Student: How does a binder grip a site where acidic side chains crowd around a hydrophobic patch, between a helix and a strand? The target is a Bacillota protein encoded in hypervariable junctions of pilus gene clusters.

Target sequence: MSNLLEYKGYFGTVEFSANDKVLFGKVIGLNSLISFEGESIESLQKDFEAAVDDYLDLCAEKDLEPEKVYRGSFNVRVTPELHKNLVLYSASHSQTLNATVEEAIKHYILHNL

Starting nanobody, numbered sequentially like the target: EVQLVESGGGVVQPGGSLRLSCAASGFDFSYSIMSWYRQAAGIERELIASIKRGGSTKYVDSVKGRFTISRDNSENTMYLQMNSLRAEDTGLYYCASKERIPLDPRPAQTYWGQGTLVTVSS

Folding the sequences together gives this model.
């Protein structure tokens, strides 16, 4: 994804606030709501890196493990019609709903990488 | 108990200088984004300067080059050096602290001091 910042295995979003005229973002994949900002790409990257370093330092000071981000389980809401079609497809291919969704997600991600 | 206590306000002539202090306790000062706000009579509080753990600072244009924010993380104290003061700098100056890394799944907390009055008059 060309629109994500990366540092020490953490990823950050990049967005623009027209109201405040700044670039900003959040560290994704954590329950901790860690944000960063900058008036240029360089300052945004530096603030992202500082936020990640501060997070790791604070975890170490508190004797906490950094959050485990990816467990393979999450909740989504889809249209009733898509839900029906997923159930029918799964049944017609002798696979679970979860397997159908995982296959679809893999296909989408590989196609768009 | 979170406390932010401002000091150093007073009356000064235009062109003069003041140094404000904010003594902090009851929270992780070193991991907070510290800020100064000012409020003139009849006007909403405005952010004038902020400083992060590593010393990175931000100022509004009206104070750039005249005001310097700093922090001493070992003493849990933030400062504002105000030089070349103008009548328009008159107001109530507040120390504020915003949690940068909320370890709990809750919104970052912001804490406020009671303010210290700065009056610039001839």
């Amino acid at each position: 994804m060309s629109n994500l910042l990366e540092y020490k295995g953490y990823f950050g979003t990049v967005e623009f606030s027209a109201n405040d005229k700044v670039l900003f973002g959040k560290v994704i994949g954590l329950n901790s709501l860690i944000s960063f900002e900058g008036e240029s790409i360089e300052s945004l990257q530096k603030d992202f890196e500082a936020a990640v370093d501060d997070y790791l330092d604070l975890c170490a000071e508190k004797d906490l493990e950094p959050e485990k981000v990816y467990r393979g389980s999450f909740n989504v809401r889809v249209t009733p019609e898509l839900h029906k079609n997923l159930v029918l497809y799964s049944a017609s291919h002798s696979q679970t709903l979860n397997a159908t969704v995982e296959e679809a997600i893999k296909h989408y991600i590989l196609h768009n990488l | 108990e979170v406390q932010l206590v401002e000091s150093g306000g007073g009356v000064v002539q235009p062109g003069g200088s003041l140094r404000l202090s904010c003594a902090a306790s009851g929270f992780d000062f070193s991991y907070s984004i510290m800020s100064w706000y000012r409020q003139a009579a009849g006007i909403e509080r405005e952010l004038i300067a902020s400083i992060k753990r590593g010393g990175s600072t931000k100022y509004v244009d009206s104070v750039k080059g005249r005001f310097t924010i700093s922090r001493d993380n070992s003493e849990n104290t933030m400062y504002l050096q105000m030089n070349s003061l103008r009548a328009e700098d008159t107001g109530l100056y507040y120390c504020a602290s915003k949690e940068r890394i909320p370890l709990d799944p809750r919104p970052a907390q912001t804490y406020w001091g009671q303010g210290t009055l700065v009056t610039v008059s001839s």

Tutor: It has to cover nonpolar surface without leaving buried charges or backbone groups unpaired. All structures and outcomes here are computed predictions, with no lab measurement behind them.

Student: The binder's R53, in CDR2, forms a salt bridge with target D54, and its L103, in CDR3, rests against target L58 and K62. What is the expected affinity change for R53M with L103I?

Tutor: A decrease, so the start remains the incumbent. No reliable pose emerges. Losing the charge or reshaping the leucine could each hurt, but this design cannot separate them.

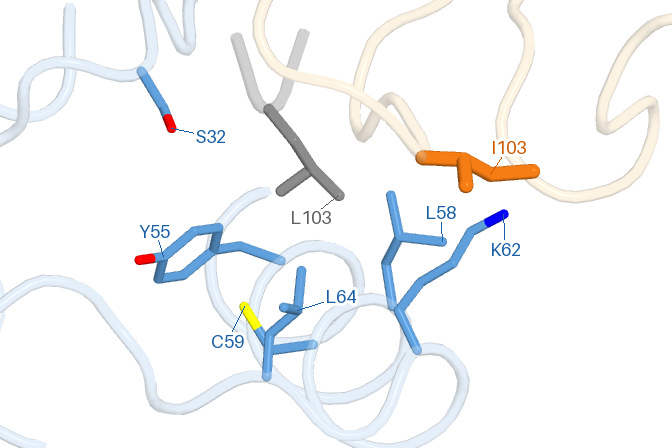
L103I overlaid on the earlier pose, with the old side chain gray, the new one orange, and target S32, Y55, L58, C59, K62 and L64 blue. The close-ups each come from a single predicted structure, whose polar contacts are dashed; a bond that most other predictions lack is treated as absent in the text.

Student: Binder S56 in CDR2 has no steady partner, while I101 in CDR3 touches target I34, D54, Y55 and L58. Does S56D with I101V disrupt association?

Tutor: No, predicted association is promoted, and both changes carry forward. D56 stays free, V101 keeps the same neighbours, and salt bridges appear from binder K58 to target E39 and binder R100 to target D54. The smaller valine may let the loop settle, though neither change can be credited alone.

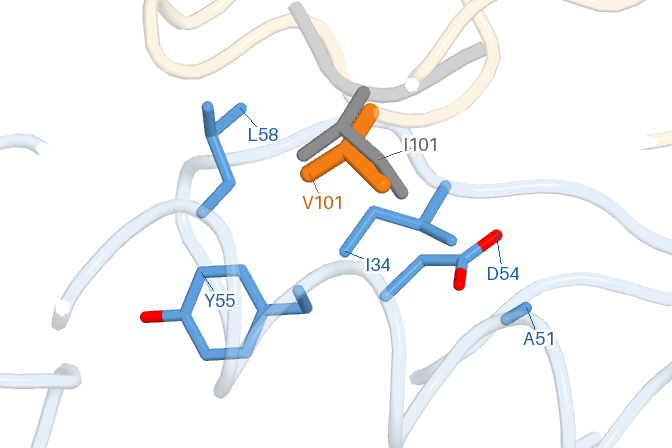
I101V among target I34, A51, D54, Y55 and L58.

Student: Consider R100G in CDR3. The arginine pairs with target D47 and D54, hydrogen-bonds to D47's backbone and lies against A51. Does the change raise, lower or preserve binding?

Tutor: It lowers predicted binding sharply, leaving the pose uncertain. Glycine probably forfeits all those side-chain contacts and loosens the loop.

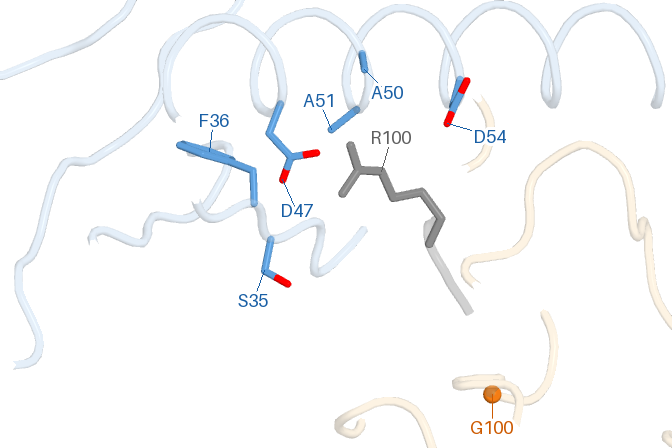
R100G overlaid on the earlier pose, near target S35, D47, A51 and D54.

Student: Binder P102 in CDR3 touches target L33, and its backbone bonds to target S32. What's the verdict on P102V?

Tutor: Favorable: much stronger predicted binding, making this the incumbent. V102 still touches target L33 and now pairs with it backbone to backbone, as binder R100 does with target S35, although binder V101 leaves target I34 and D54. Valine has the backbone NH that proline lacks, which likely lets the loop bind along the target's strand.

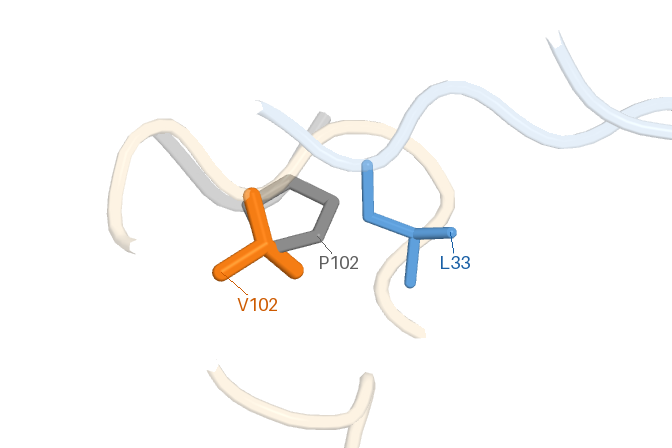
P102V beside target L33.

Student: Binder K52 in CDR2 lies against target D47 in a salt bridge. What affinity change is expected for K52N?

Tutor: None to speak of is predicted, so K52 stays. Asparagine only grazes target D47 and A50. The bridge from binder D28 to target K62 also goes, but new contacts, including a bridge from binder D56 to target K46, may compensate.

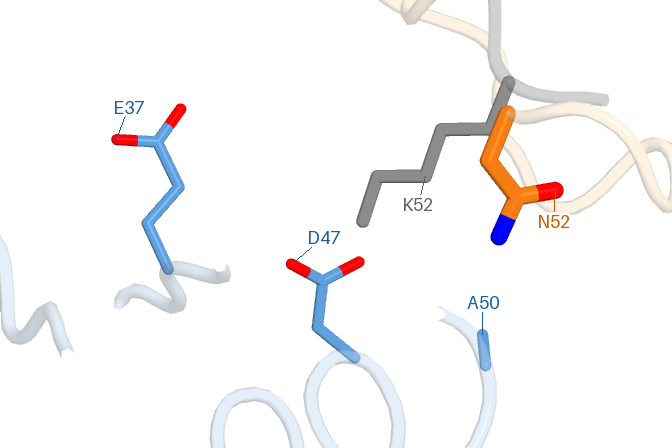
K52N near target E37, D47 and A50.

Student: Binder Y31 in CDR1 lies across target D54, D57, L58 and E61, hydrogen-bonding to the last. Does Y31R disrupt association?

Tutor: Yes, modelled association weakens. Arginine keeps most of the packing, bridges to target E61 and bonds to D54's backbone. However, binder D28 loses target K62, and binder R100's side chain loses its bonds to the target backbone. A flat ring may suit this helix face better than another charge.

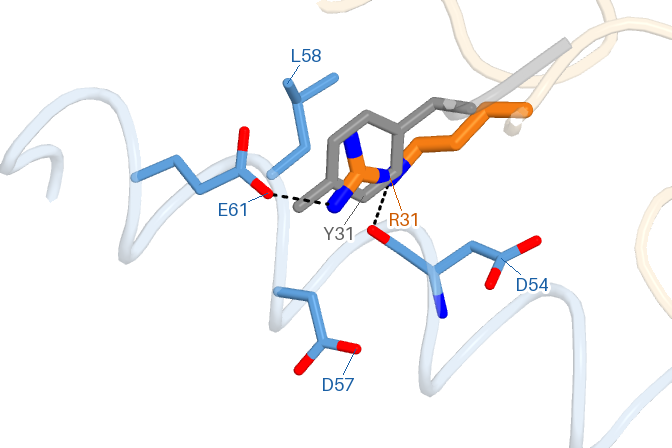
Y31R against target D54, D57, L58 and E61.

Student: Consider R100H, replacing the arginine that bridges target D47 and D54. Is binding raised, lowered or preserved?

Tutor: Lowered, in the prediction. Histidine retains the backbone pairing with target S35, touches A51 and hydrogen-bonds to D54, but both salt bridges vanish. It is probably too short and too seldom charged to serve both acids.

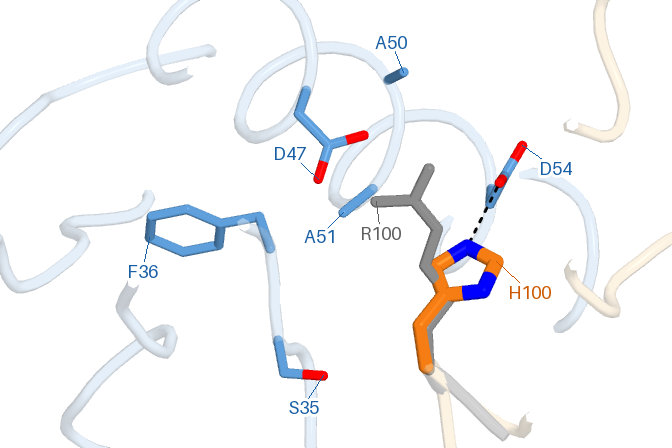
R100H near target S35, D47, A51 and D54.

Student: Binder L103 now sits against target Y55 and L58, its backbone bonded to S32. What's the binding verdict on L103W?

Tutor: Unfavorable: much weaker predicted binding. Tryptophan keeps target Y55 and L58 and also reaches C59, K62 and L64, while binder R100 loses its bond to target D47's backbone. The bulky ring may shift the loop, so touching more need not mean fitting better.

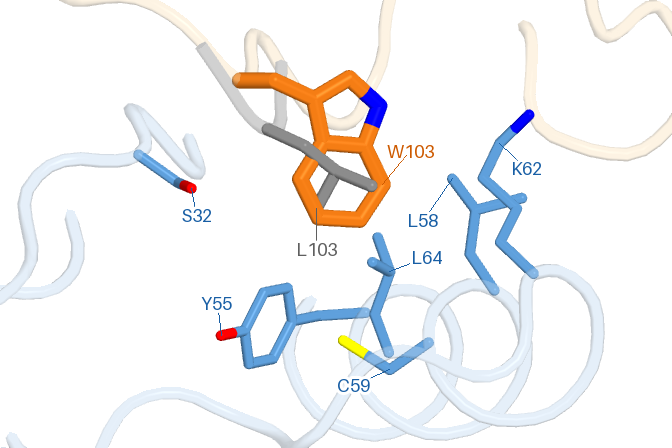
L103W among target Y55, L58, C59, K62 and L64.

Student: In the incumbent, binder R53 bridges to both D54 and D57 on the target helix. How is affinity expected to change with R53W?

Tutor: A large decrease is predicted, with no dependable pose. A bulky, neutral ring presumably cannot replace a positive charge beside those acids.

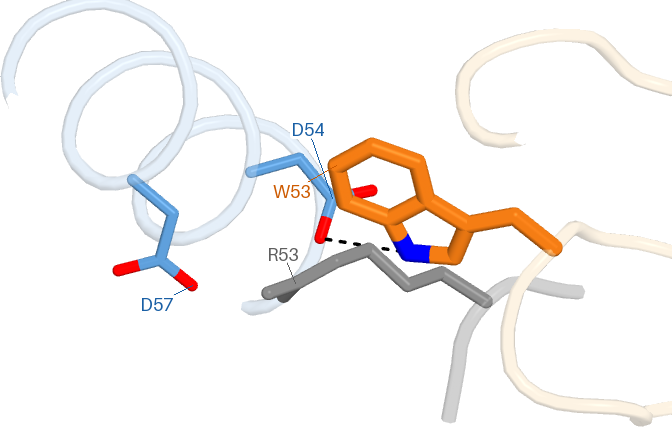
R53W overlaid on the earlier pose, beside target D54 and D57.

Student: Binder V102 touches and pairs with target L33, while R106, further along CDR3, has no lasting contact. Does V102F with R106Y disrupt association?

Tutor: Yes, predicted association is severely disrupted, and the binder cannot be placed with confidence. Phenylalanine might crowd the backbone pairing, but either change could be responsible.

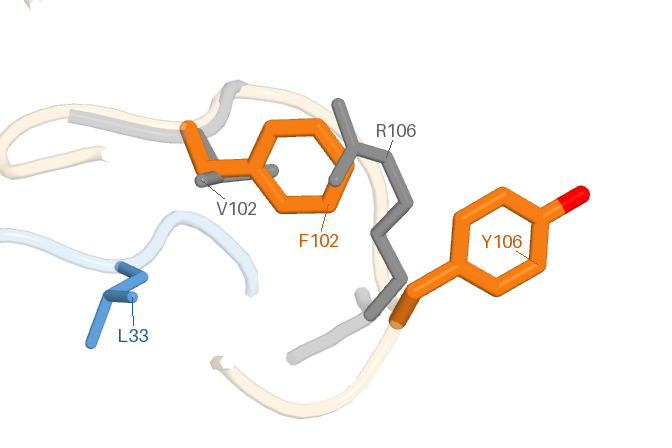
V102F and R106Y, with target L33.

Student: Consider R100D, at the position that bridges target D47 and D54. Does it raise, lower or preserve binding?

Tutor: It greatly lowers computed binding. Only the backbone's bonds to target S35 remain, and the nearby acids probably repel aspartate. Glycine, histidine and aspartate all fall short, suggesting that arginine's reach and charge matter here.

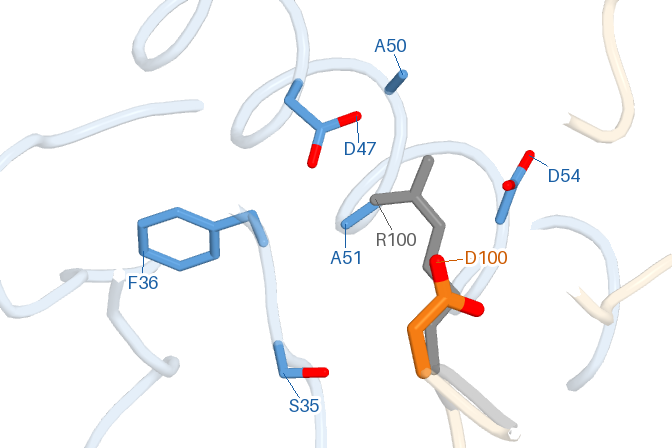
R100D near target S35, D47, A51 and D54.

Student: Binder R106 has no steady hold on the target. What's the verdict on R106K?

Tutor: Unfavorable: weaker predicted binding. Lysine finds no partner either, and binder R100's side chain loses its bonds to the backbones of target S35 and D47. With the charge preserved, the effect may act through loop shape.

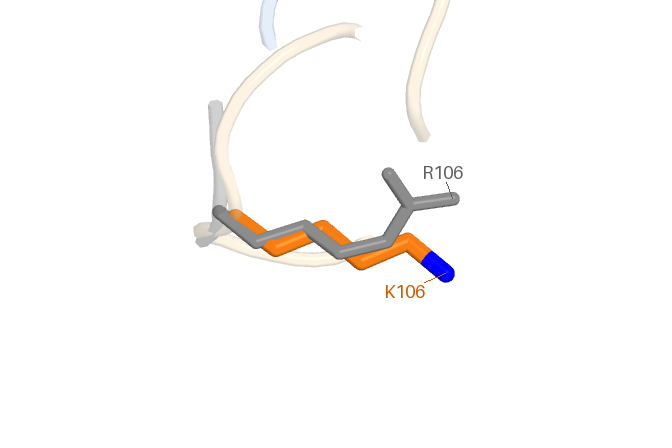
R106K, with no target residue close enough to draw.

Student: And the expected affinity change for R106E, reversing the charge of that unpartnered arginine?

Tutor: A predicted decrease. Glutamate also stays free, and contacts shuffle: binder D104 meets target N31 and takes over binder L103's bond to target S32, while binder R100 releases target D47's backbone. Charge alone cannot explain both replacements, and the contacts offer no clear cause.

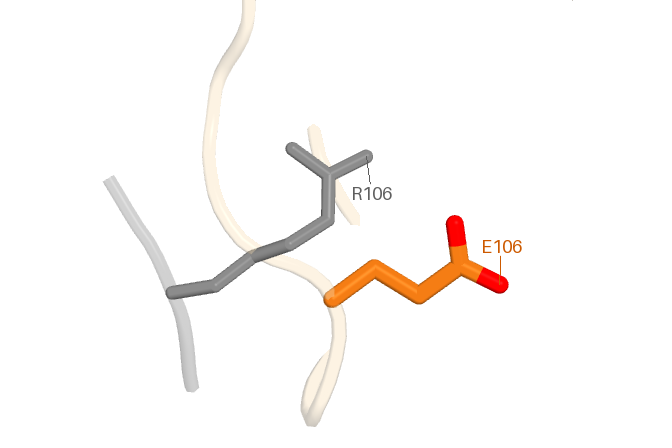
R106E, with the old binder overlaid on the new pose and no target residue close enough to draw.

Student: Binder P107 in CDR3 just brushes target L33. Does P107L disrupt association?

Tutor: Yes, it is predicted to. Leucine makes no stable contact. Binder V101 regains target I34 and D54, but binder V102 stops packing against target L33, and binder R100's side chain lets go of target S35. Proline may help by bracing the loop.

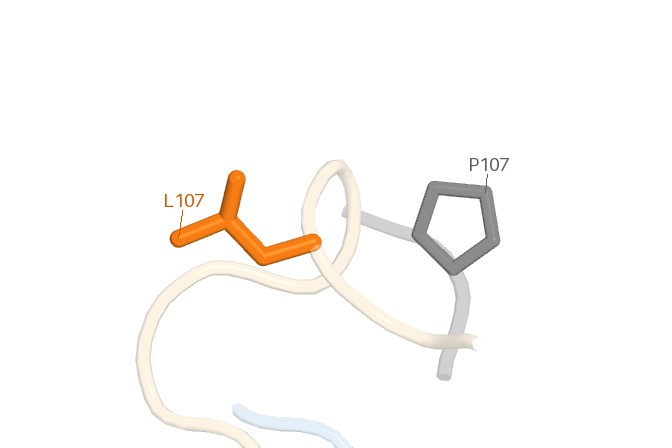
P107L, with the old binder overlaid on the new pose and no target residue close enough to draw.

Student: Consider L103N, replacing the leucine against target Y55 and L58. Does binding rise, fall or hold?

Tutor: Predicted binding falls steeply, and no trustworthy pose remains. Asparagine is similar in size but polar. Together with the tryptophan result, that suggests the patch needs a nonpolar side chain of moderate size.

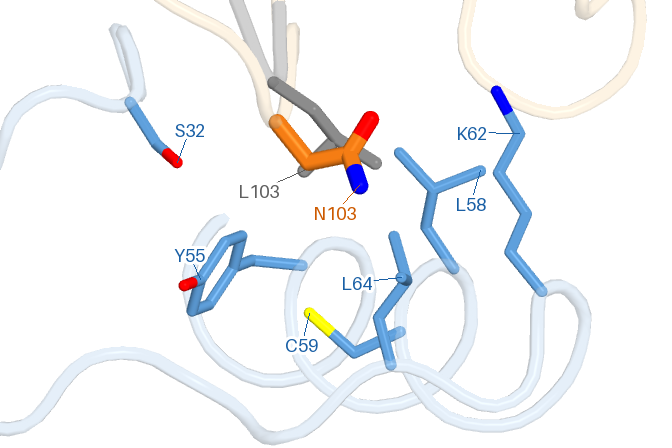
L103N near target S32, Y55, L58 and K62.

Student: Binder D104 in CDR3 only skims target N31. What's the binding verdict on D104G?

Tutor: Favorable: stronger predicted binding, and it becomes the incumbent. G104's backbone bonds to target S32 in place of binder L103's. Binder R100 gains a backbone bond to target S35 but loses its bond to D47's backbone, and binder R53 gives up target D57. Glycine may ease the turn, or removing an acid may suit this acidic target.

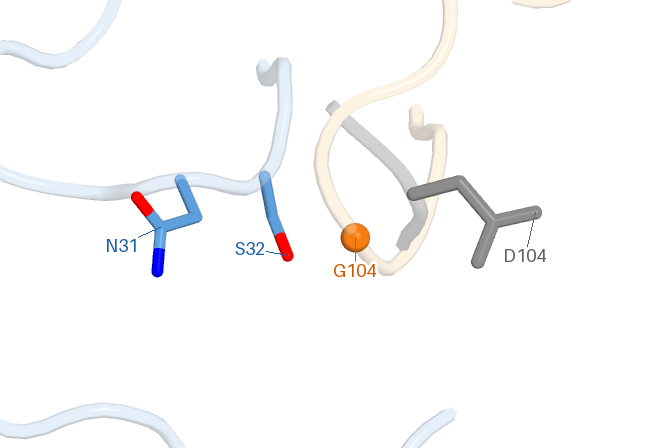
D104G beside target N31 and S32.

Student: Binder R53 still bridges to target D54, and P105 in CDR3 grazes target N31. What affinity change is expected for R53H with P105Q?

Tutor: A predicted decrease, so neither is kept. Q105 rests on target N31 and hydrogen-bonds to it, while H53 touches target D54 without a salt bridge. That lost bridge is a plausible cause, consistent with the other R53 replacements, but these changes are not separated.

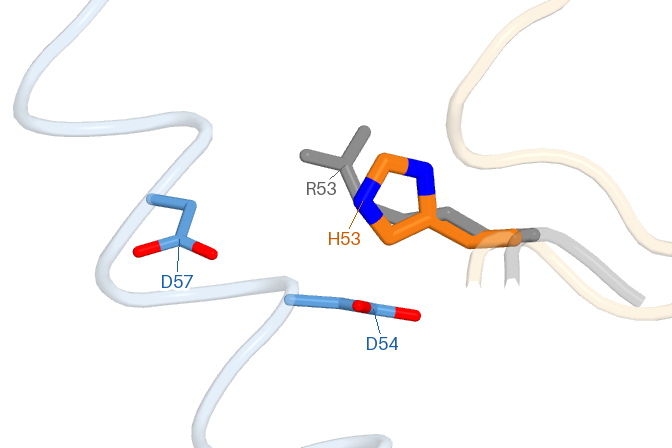
R53H beside target D54 and D57.

Student: Which design is best overall?

Tutor: The one carrying S56D, I101V, P102V and D104G. It is predicted to bind far better than the start, with a confidently modelled interface.

Its sequence: EVQLVESGGGVVQPGGSLRLSCAASGFDFSYSIMSWYRQAAGIERELIASIKRGGDTKYVDSVKGRFTISRDNSENTMYLQMNSLRAEDTGLYYCASKERVVLGPRPAQTYWGQGTLVTVSS

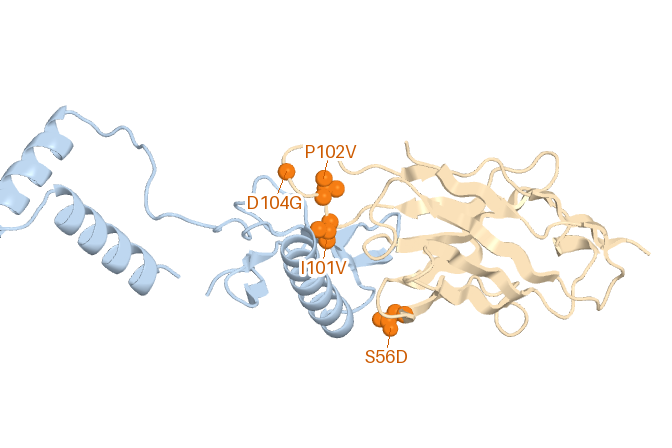
The whole final complex, with the target pale blue, the binder pale orange and side chains that differ from the start as orange spheres.

Student: So what does this target want from a binder?

Tutor: The predictions favor a CDR3 that pairs backbone to backbone with the target, binder R100 with target S35 and binder V102 with target L33. Alongside, they favor modest nonpolar side chains: binder V101 on target Y55, and binder L103 on target Y55 and L58. Glycine suits binder position 104, and binder Y31 covers the helix.

They also favor long, positive side chains facing the acids, chiefly binder R100 at target D47 and D54, and binder R53 at target D54. Binder K52 appears more replaceable.

On the binder, they argue against proline at 102, bulky or polar residues at 103, arginine at 31, and giving up the arginine at 53 or 100. They also favor keeping R106 and P107, which hardly meet the target but may support the loop that does.